Designing a nanobody against a MoaD/ThiS family protein from Paenibacillus

Target: MITVILPQFLTSLARNQQEIQVEVTDLAELENYLASSFPALKEKLWESNGTTKRNVLFVLNDNLIKFEDYKVIQFKQDDELNIILQFAGG

Starting nanobody, numbered sequentially along the chain: QVQLVESGGGLVRTGGSLRLSCAASGSISRRHLFKWYRQAPGLQREWIATIGRKSYVYYASSVEGRFTGSRENEETVYLYLNNLEPEDTAVYYCEVFNLRTQESYWGQGTQVTVSS

Co-folded model of the target and the binder:
Amino acid sequence: MITVILPQFLTSLARNQQEIQVEVTDLAELENYLASSFPALKEKLWESNGTTKRNVLFVLNDNLIKFEDYKVIQFKQDDELNIILQFAGG
Amino acid sequence: QVQLVESGGGLVRTGGSLRLSCAASGSISRRHLFKWYRQAPGLQREWIATIGRKSYVYYASSVEGRFTGSRENEETVYLYLNNLEPEDTAVYYCEVFNLRTQESYWGQGTQVTVSS
Repeated sequence: MITVILPQFLTSLARNQQEIQVEVTDLAELENYLASSFPALKEKLWESNGTTKRNVLFVLNDNLIKFEDYKVIQFKQDDELNIILQFAGG
Repeated sequence: QVQLVESGGGLVRTGGSLRLSCAASGSISRRHLFKWYRQAPGLQREWIATIGRKSYVYYASSVEGRFTGSRENEETVYLYLNNLEPEDTAVYYCEVFNLRTQESYWGQGTQVTVSS
């Protein structure tokens, strides 16, 4: 069980929840969970080919995850995962 | 409450280098990220880099390889601008983003002008 913390402007795509509790062990499982439970949210975060969108960053327990680590990171019980979007405009 | 001061801007010739600083004051914690942006006249603000609690830095593709971000401590980050070109002319802004509250704080910016 991990806590996923969403950008405020995306909470409407997750039934107005800023934090969701999910039983997943890696980012691929998170993608699958969101595709089933919150498909519009998944489409904001992943490309159709299963790679994350370039403007999406994951922060695990206050630490940025490097892109090269996305496929190997393993979540632990009670982990906090922030999802951050980077936009060109302010 | 957080206040930010950017500094280090100036006039530099093409190919030159500058170091920008962003110093935060107030309630800064490990839950804060620093971000760098720039805004050229008549354009929208452009994200450049995100600097986390550790020294890992994400860069926009437009500056990758030429700019280097670093974090001195929890309150201070730098942006090293190398191989500057006239199109890098902009006001450079620092943002502090709280991961928990999602509050953002912005500085007033520092002007970088690159002459040909």

All structures and binding effects here come from computation rather than measurement.

1. Problem: Binder Y58, in CDR2, rests on target L57 and hydrogen-bonds to target Y70 and the I65 backbone. Does Y58H push predicted affinity up or down? Solution: Neither, it seems, so the starting design remains the reference. Histidine loses the Y70 bond but keeps the backbone bond and lies against target L57, L64 and F67, which may compensate.

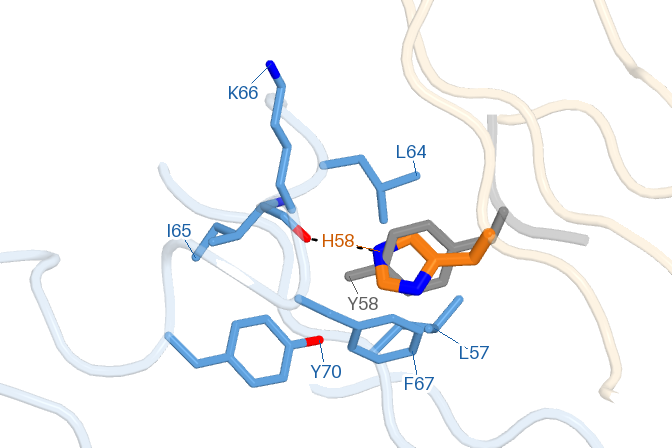
Y58H near target L57, I65 and Y70, with the old side chain gray, the new one orange and target residues blue. The close-ups each come from a single predicted structure, whose polar contacts are dashed; the description keeps to bonds found in a majority of the models.

2. Problem: Is predicted binding better after Y58K, which replaces that same tyrosine with a flexible, charged chain? Solution: Not better; essentially unchanged, and the reference stays. Lysine keeps only the contact with target L57, suggesting that the tyrosine's hydrogen bonds are dispensable.

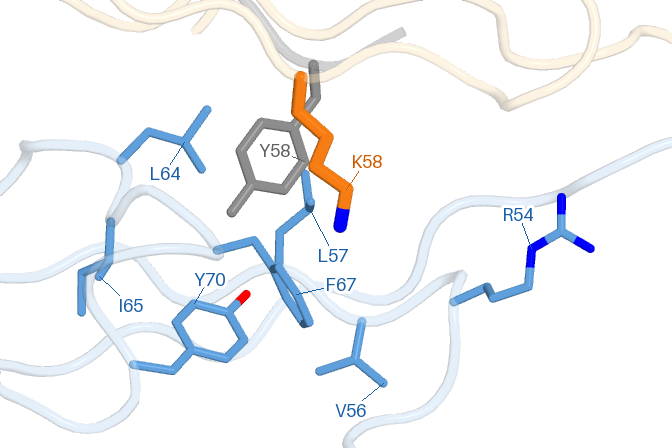
Y58K near target L57, I65 and Y70.

3. Problem: Binder R31, in CDR1, forms salt bridges with target D62 and E80, while binder Y56, in CDR2, lies against target L64 and K66. Does R31K+Y56V reduce predicted binding? Solution: No, it increases it, and this becomes the reference. Lysine keeps both bridges and nestles against D62, valine keeps both of its predecessor's contacts, and binder Y58 now reaches target K66. A smaller residue 56 may let CDR2 settle closer, but neither swap can be credited alone.

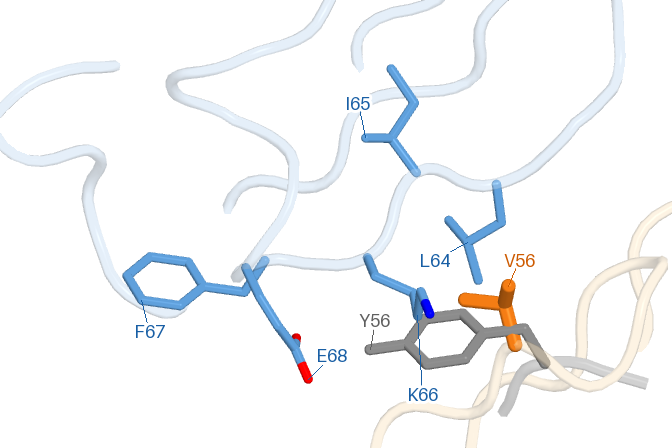
Y56V near target L64, I65 and K66.

4. Problem: Binder L33, in CDR1, grazes target I84, and binder R100, in CDR3, grazes target Q18. Would L33F+R100S be expected to bind less well than the reference? Solution: Yes, far less well. Phenylalanine reaches target V59 and L64, while serine finds no lasting partner. Binder K31 loses its bridge to target E80, and binder L99 its backbone bond to target N82. The ring may displace its neighbours, though the two effects are not separated.

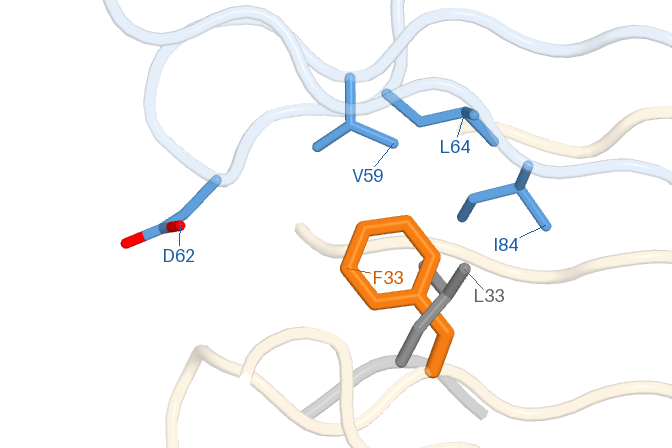
L33F near target V59, L64 and I84.

5. Problem: Should R100K, which keeps the positive charge beside target Q18, be considered a predicted downgrade? Solution: No, essentially a lateral move, and the reference stays. Lysine makes no sustained target contact, so probably little is at stake in this exchange.

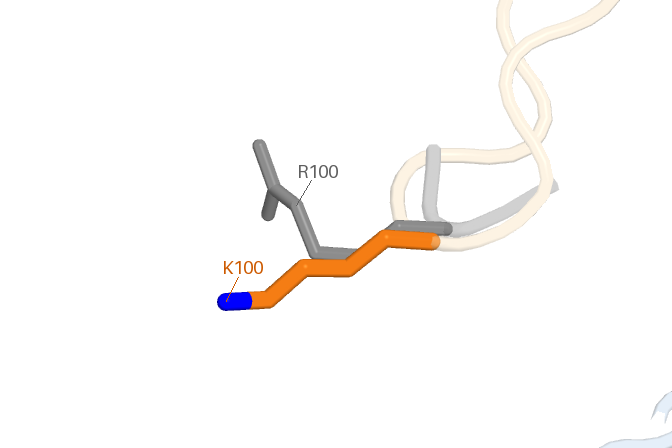
R100K, with no target residue close enough to be drawn.

6. Problem: Binder V56 sits against target L64 and K66. Is V56W predicted to bind better, worse or the same? Solution: Worse. Tryptophan touches the same residues, but binder Y58 loses its packing against both. The large ring seems to crowd out a neighbour without adding a partner.

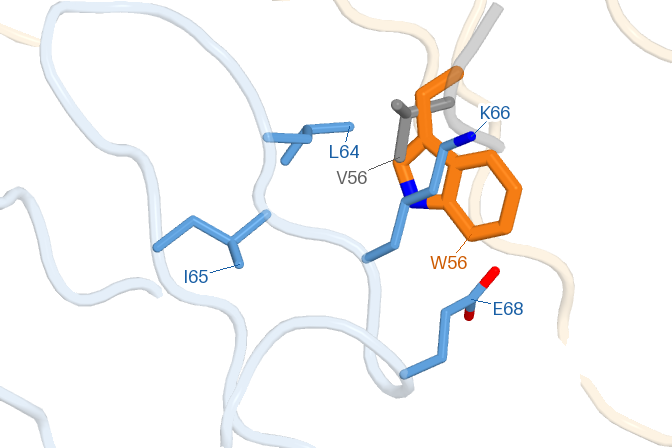
V56W near target L64 and K66.

7. Problem: V56R puts a long, positive side chain against target L64 and K66. Does predicted affinity go up or down? Solution: Down. Arginine adds target N63, but binder Y58 loses its packing on target L64 and K66 and its bond to the I65 backbone. Bulk is a likely cost shared with tryptophan, and repulsion from target K66 may add to it.

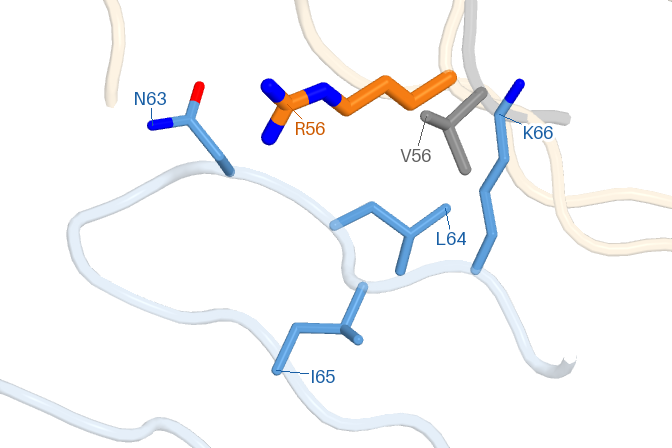
V56R near target N63, L64 and K66.

8. Problem: Binder K54, in CDR2, only brushes target N63, while binder F97, in CDR3, presses on target I84. Is predicted binding better after K54W+F97V? Solution: No, it is far worse. Tryptophan hydrogen-bonds to N63, but valine has no lasting target contact. Binder Q102 also loses its bonds to the backbone of target L6 and Q8, and binder Y58 its bond to target Y70. Uncovering hydrophobic I84 is a plausible cost, although binder L33 now touches it and either swap could be responsible.

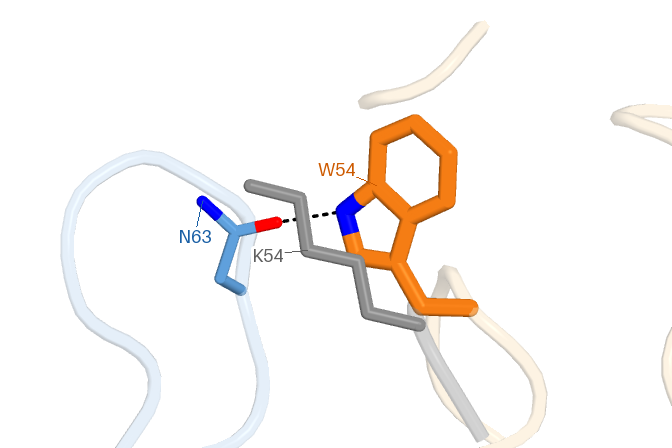
K54W near target N63.

9. Problem: Binder L33 skims target I84. Binder Y58 now covers target L57 and L64 through F67, with hydrogen bonds to target Y70 and the I65 and F67 backbone. Does L33F+Y58N reduce predicted binding? Solution: Yes, sharply. No reliable bound arrangement emerges, so there are no new contacts to interpret. L33F is shared with round 4, which raises suspicion without clearing asparagine.

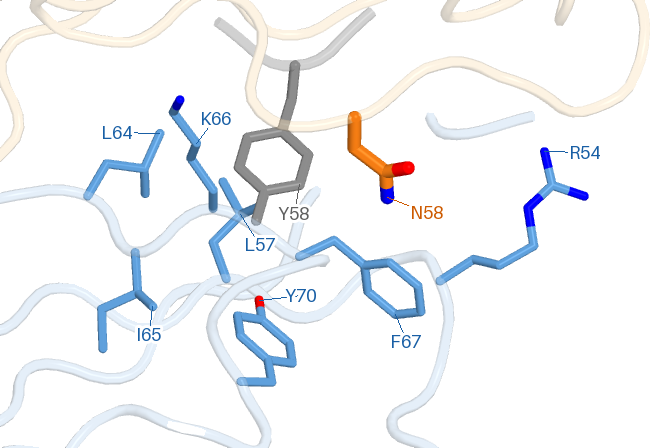
Y58N near target L57, L64, F67 and Y70.

10. Problem: Binder K31 bridges to target D62 and E80. Binder T50, in CDR2, touches target L57 and hydrogen-bonds to target Q86. Would K31N+T50D be expected to bind less well than the reference? Solution: Yes, far less well, and its placement on the target is uncertain. Asparagine cannot form salt bridges, and aspartate would bring a charge against a leucine. Either could be costly.

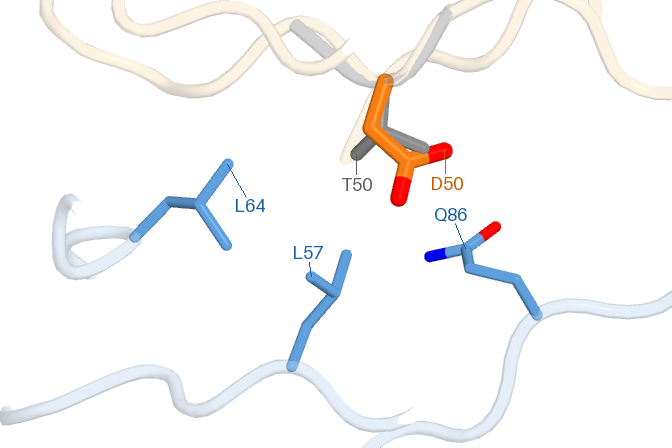
T50D near target L57, L64 and Q86, with the variant laid onto the earlier design's pose.

11. Problem: Binder Q102, in CDR3, lies on target P7 and hydrogen-bonds to the backbone of target L6 and Q8. Is Q102L a predicted downgrade? Solution: No, a sideways step, and the reference stays. Leucine trades those contacts for target Q18, and binder L99 slips off target I84. The contacts do not explain why this costs so little.

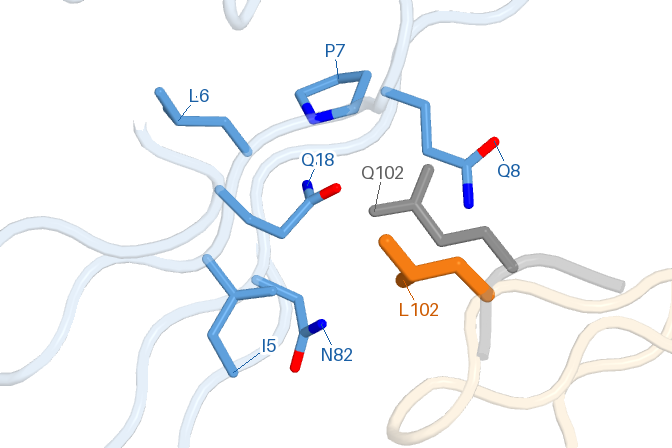
Q102L near target L6, P7, Q8 and Q18.

12. Problem: Binder T50 touches target L57 and hydrogen-bonds to target Q86. Is T50M predicted to be better, worse or the same? Solution: Better, and it becomes the reference. Methionine gives up the bond but spans target L57, L64 and Q86, while binder framework residue Y37 gains a hydrogen bond to Q86. A flexible, nonpolar chain probably covers the leucines more fully, and Q86 still has polar partners.

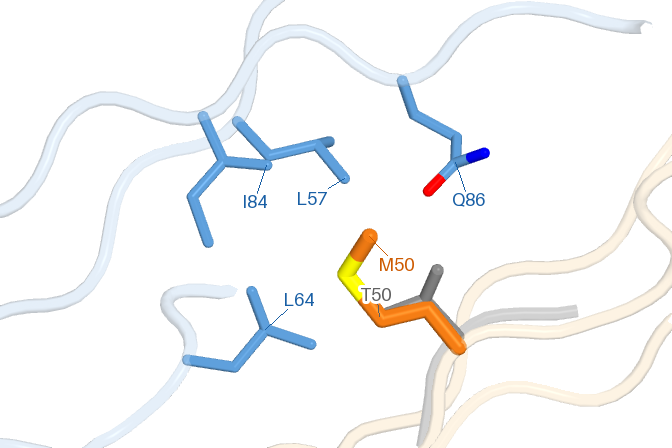
T50M near target L57, L64 and Q86.

13. Problem: Binder K35, in CDR1, hydrogen-bonds to target Q86, and binder R53, in CDR2, to target N63. Does K35H+R53K move predicted affinity up or down? Solution: Far down, with no dependable model of the complex. Histidine is shorter than lysine, and lysine offers fewer hydrogen-bonding directions than arginine, so either bond might be lost. We cannot tell which swap matters.

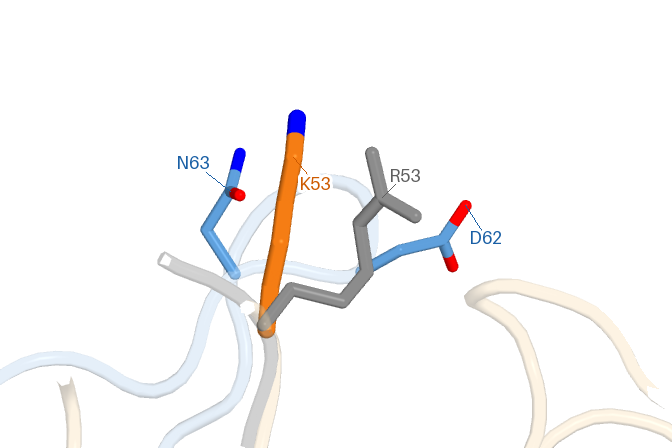
R53K near target D62 and N63.

14. Problem: Binder L33 has no lasting target contact in this reference. Is predicted binding better after L33Y? Solution: No, it is far worse. Tyrosine lies against target V59 and L64 and bonds to the backbone of target D62 and L64. Yet binder M50 loses target L64 and Q86, and binder K54 loses target N63. This single swap suggests that a ring here takes space its neighbours need, which also fits both L33F variants.

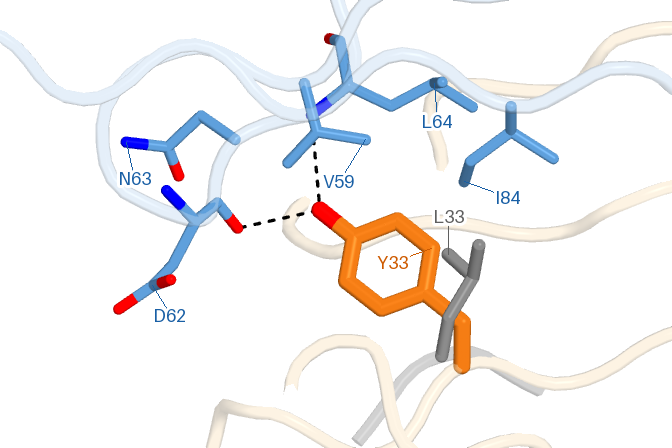
L33Y near target V59, D62 and L64.

15. Problem: Binder L33 stands clear of the target, while binder Y58 covers target L57 and L64 through F67, bonding to the I65 and F67 backbone. Does L33P+Y58Q reduce predicted binding? Solution: Yes, greatly, and no trustworthy pose is found. Proline may distort the backbone near CDR1, or glutamine may suit the hydrophobic patch poorly. Their effects cannot be disentangled.

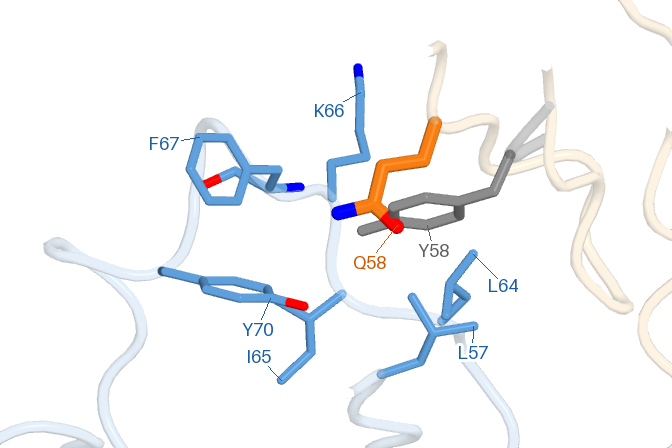
Y58Q near target L57, L64 and F67.

16. Problem: Binder R30, in CDR1, packs and forms a salt bridge with target D62, and bonds to the backbone of target N61. Would R30A be expected to bind less well than the reference? Solution: No, about as well, and the reference stays. Alanine only touches D62, and binder R53 and K54 let go of target N63. Perhaps binder K31 already supplies enough positive charge at D62.

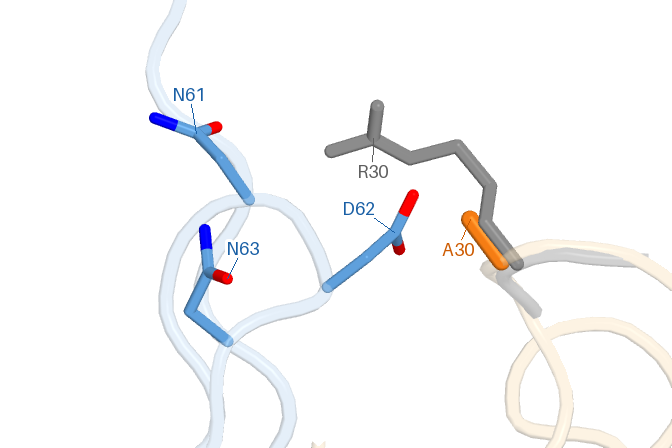
R30A near target N61, D62 and N63.

17. Problem: Binder Y58 still covers target L57 and L64 through F67, bonding to the I65 and F67 backbone. Is Y58V a predicted downgrade? Solution: No, an upgrade, and it becomes the reference. Valine forgoes the bonds but retains target L57, L64 and F67. In the binder framework, Y37 and R45 gain contacts with target G89, and W47 with target A88, although binder M50 loses target Q86 and binder K54 loses target N63. As histidine and lysine hinted, tyrosine is not essential, and a compact nonpolar group may let the framework seat better.

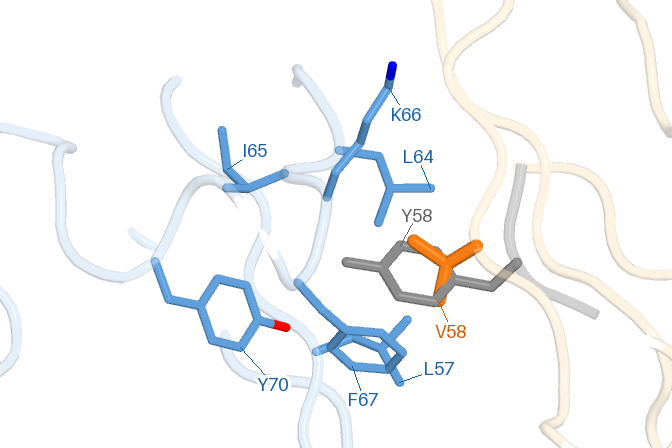
Y58V near target L57, L64 and F67.

The best design overall carries R31K+T50M+Y56V+Y58V and is predicted to bind far better than the start: QVQLVESGGGLVRTGGSLRLSCAASGSISRKHLFKWYRQAPGLQREWIAMIGRKSVVVYASSVEGRFTGSRENEETVYLYLNNLEPEDTAVYYCEVFNLRTQESYWGQGTQVTVSS

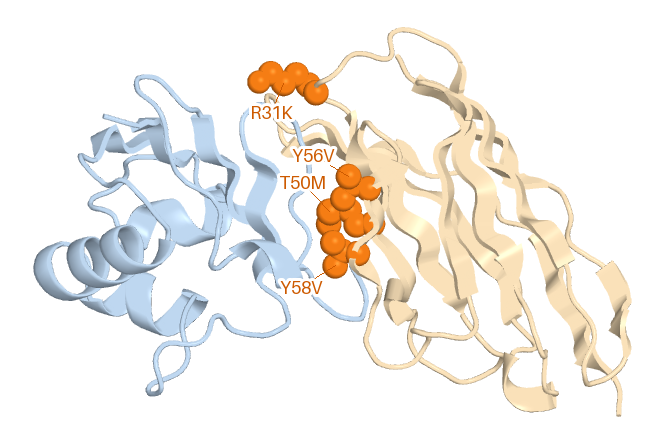
The final complex, with the target pale blue, the binder pale orange and side chains that differ from the start as orange spheres.

What does this target want? The predictions favor nonpolar cover over target L57, L64 and F67, supplied by a flexible methionine at binder position 50 and compact valines at 56 and 58. Binder F97 and L99 extend that cover to target I84 and V59. Around it, the favored design keeps a positive residue at binder 31 for target D62 and E80, and hydrogen bonds from binder K35 and Y37 to target Q86 and from binder R53 to target N63. Binder R45 and W47 hold the target's C-terminal tail. Several of these roles rest only on modelled contacts or paired swaps.

The predictions tolerate alanine at binder 30, lysine at 100 and leucine at 102. They disfavor tryptophan or arginine at 56 and an aromatic ring at 33, and they give reason for caution with charge at 50 or shrinking F97, each tried only in a pair. Above all, they favor side chains that fit alongside their neighbours over those that gain contacts at a neighbour's expense.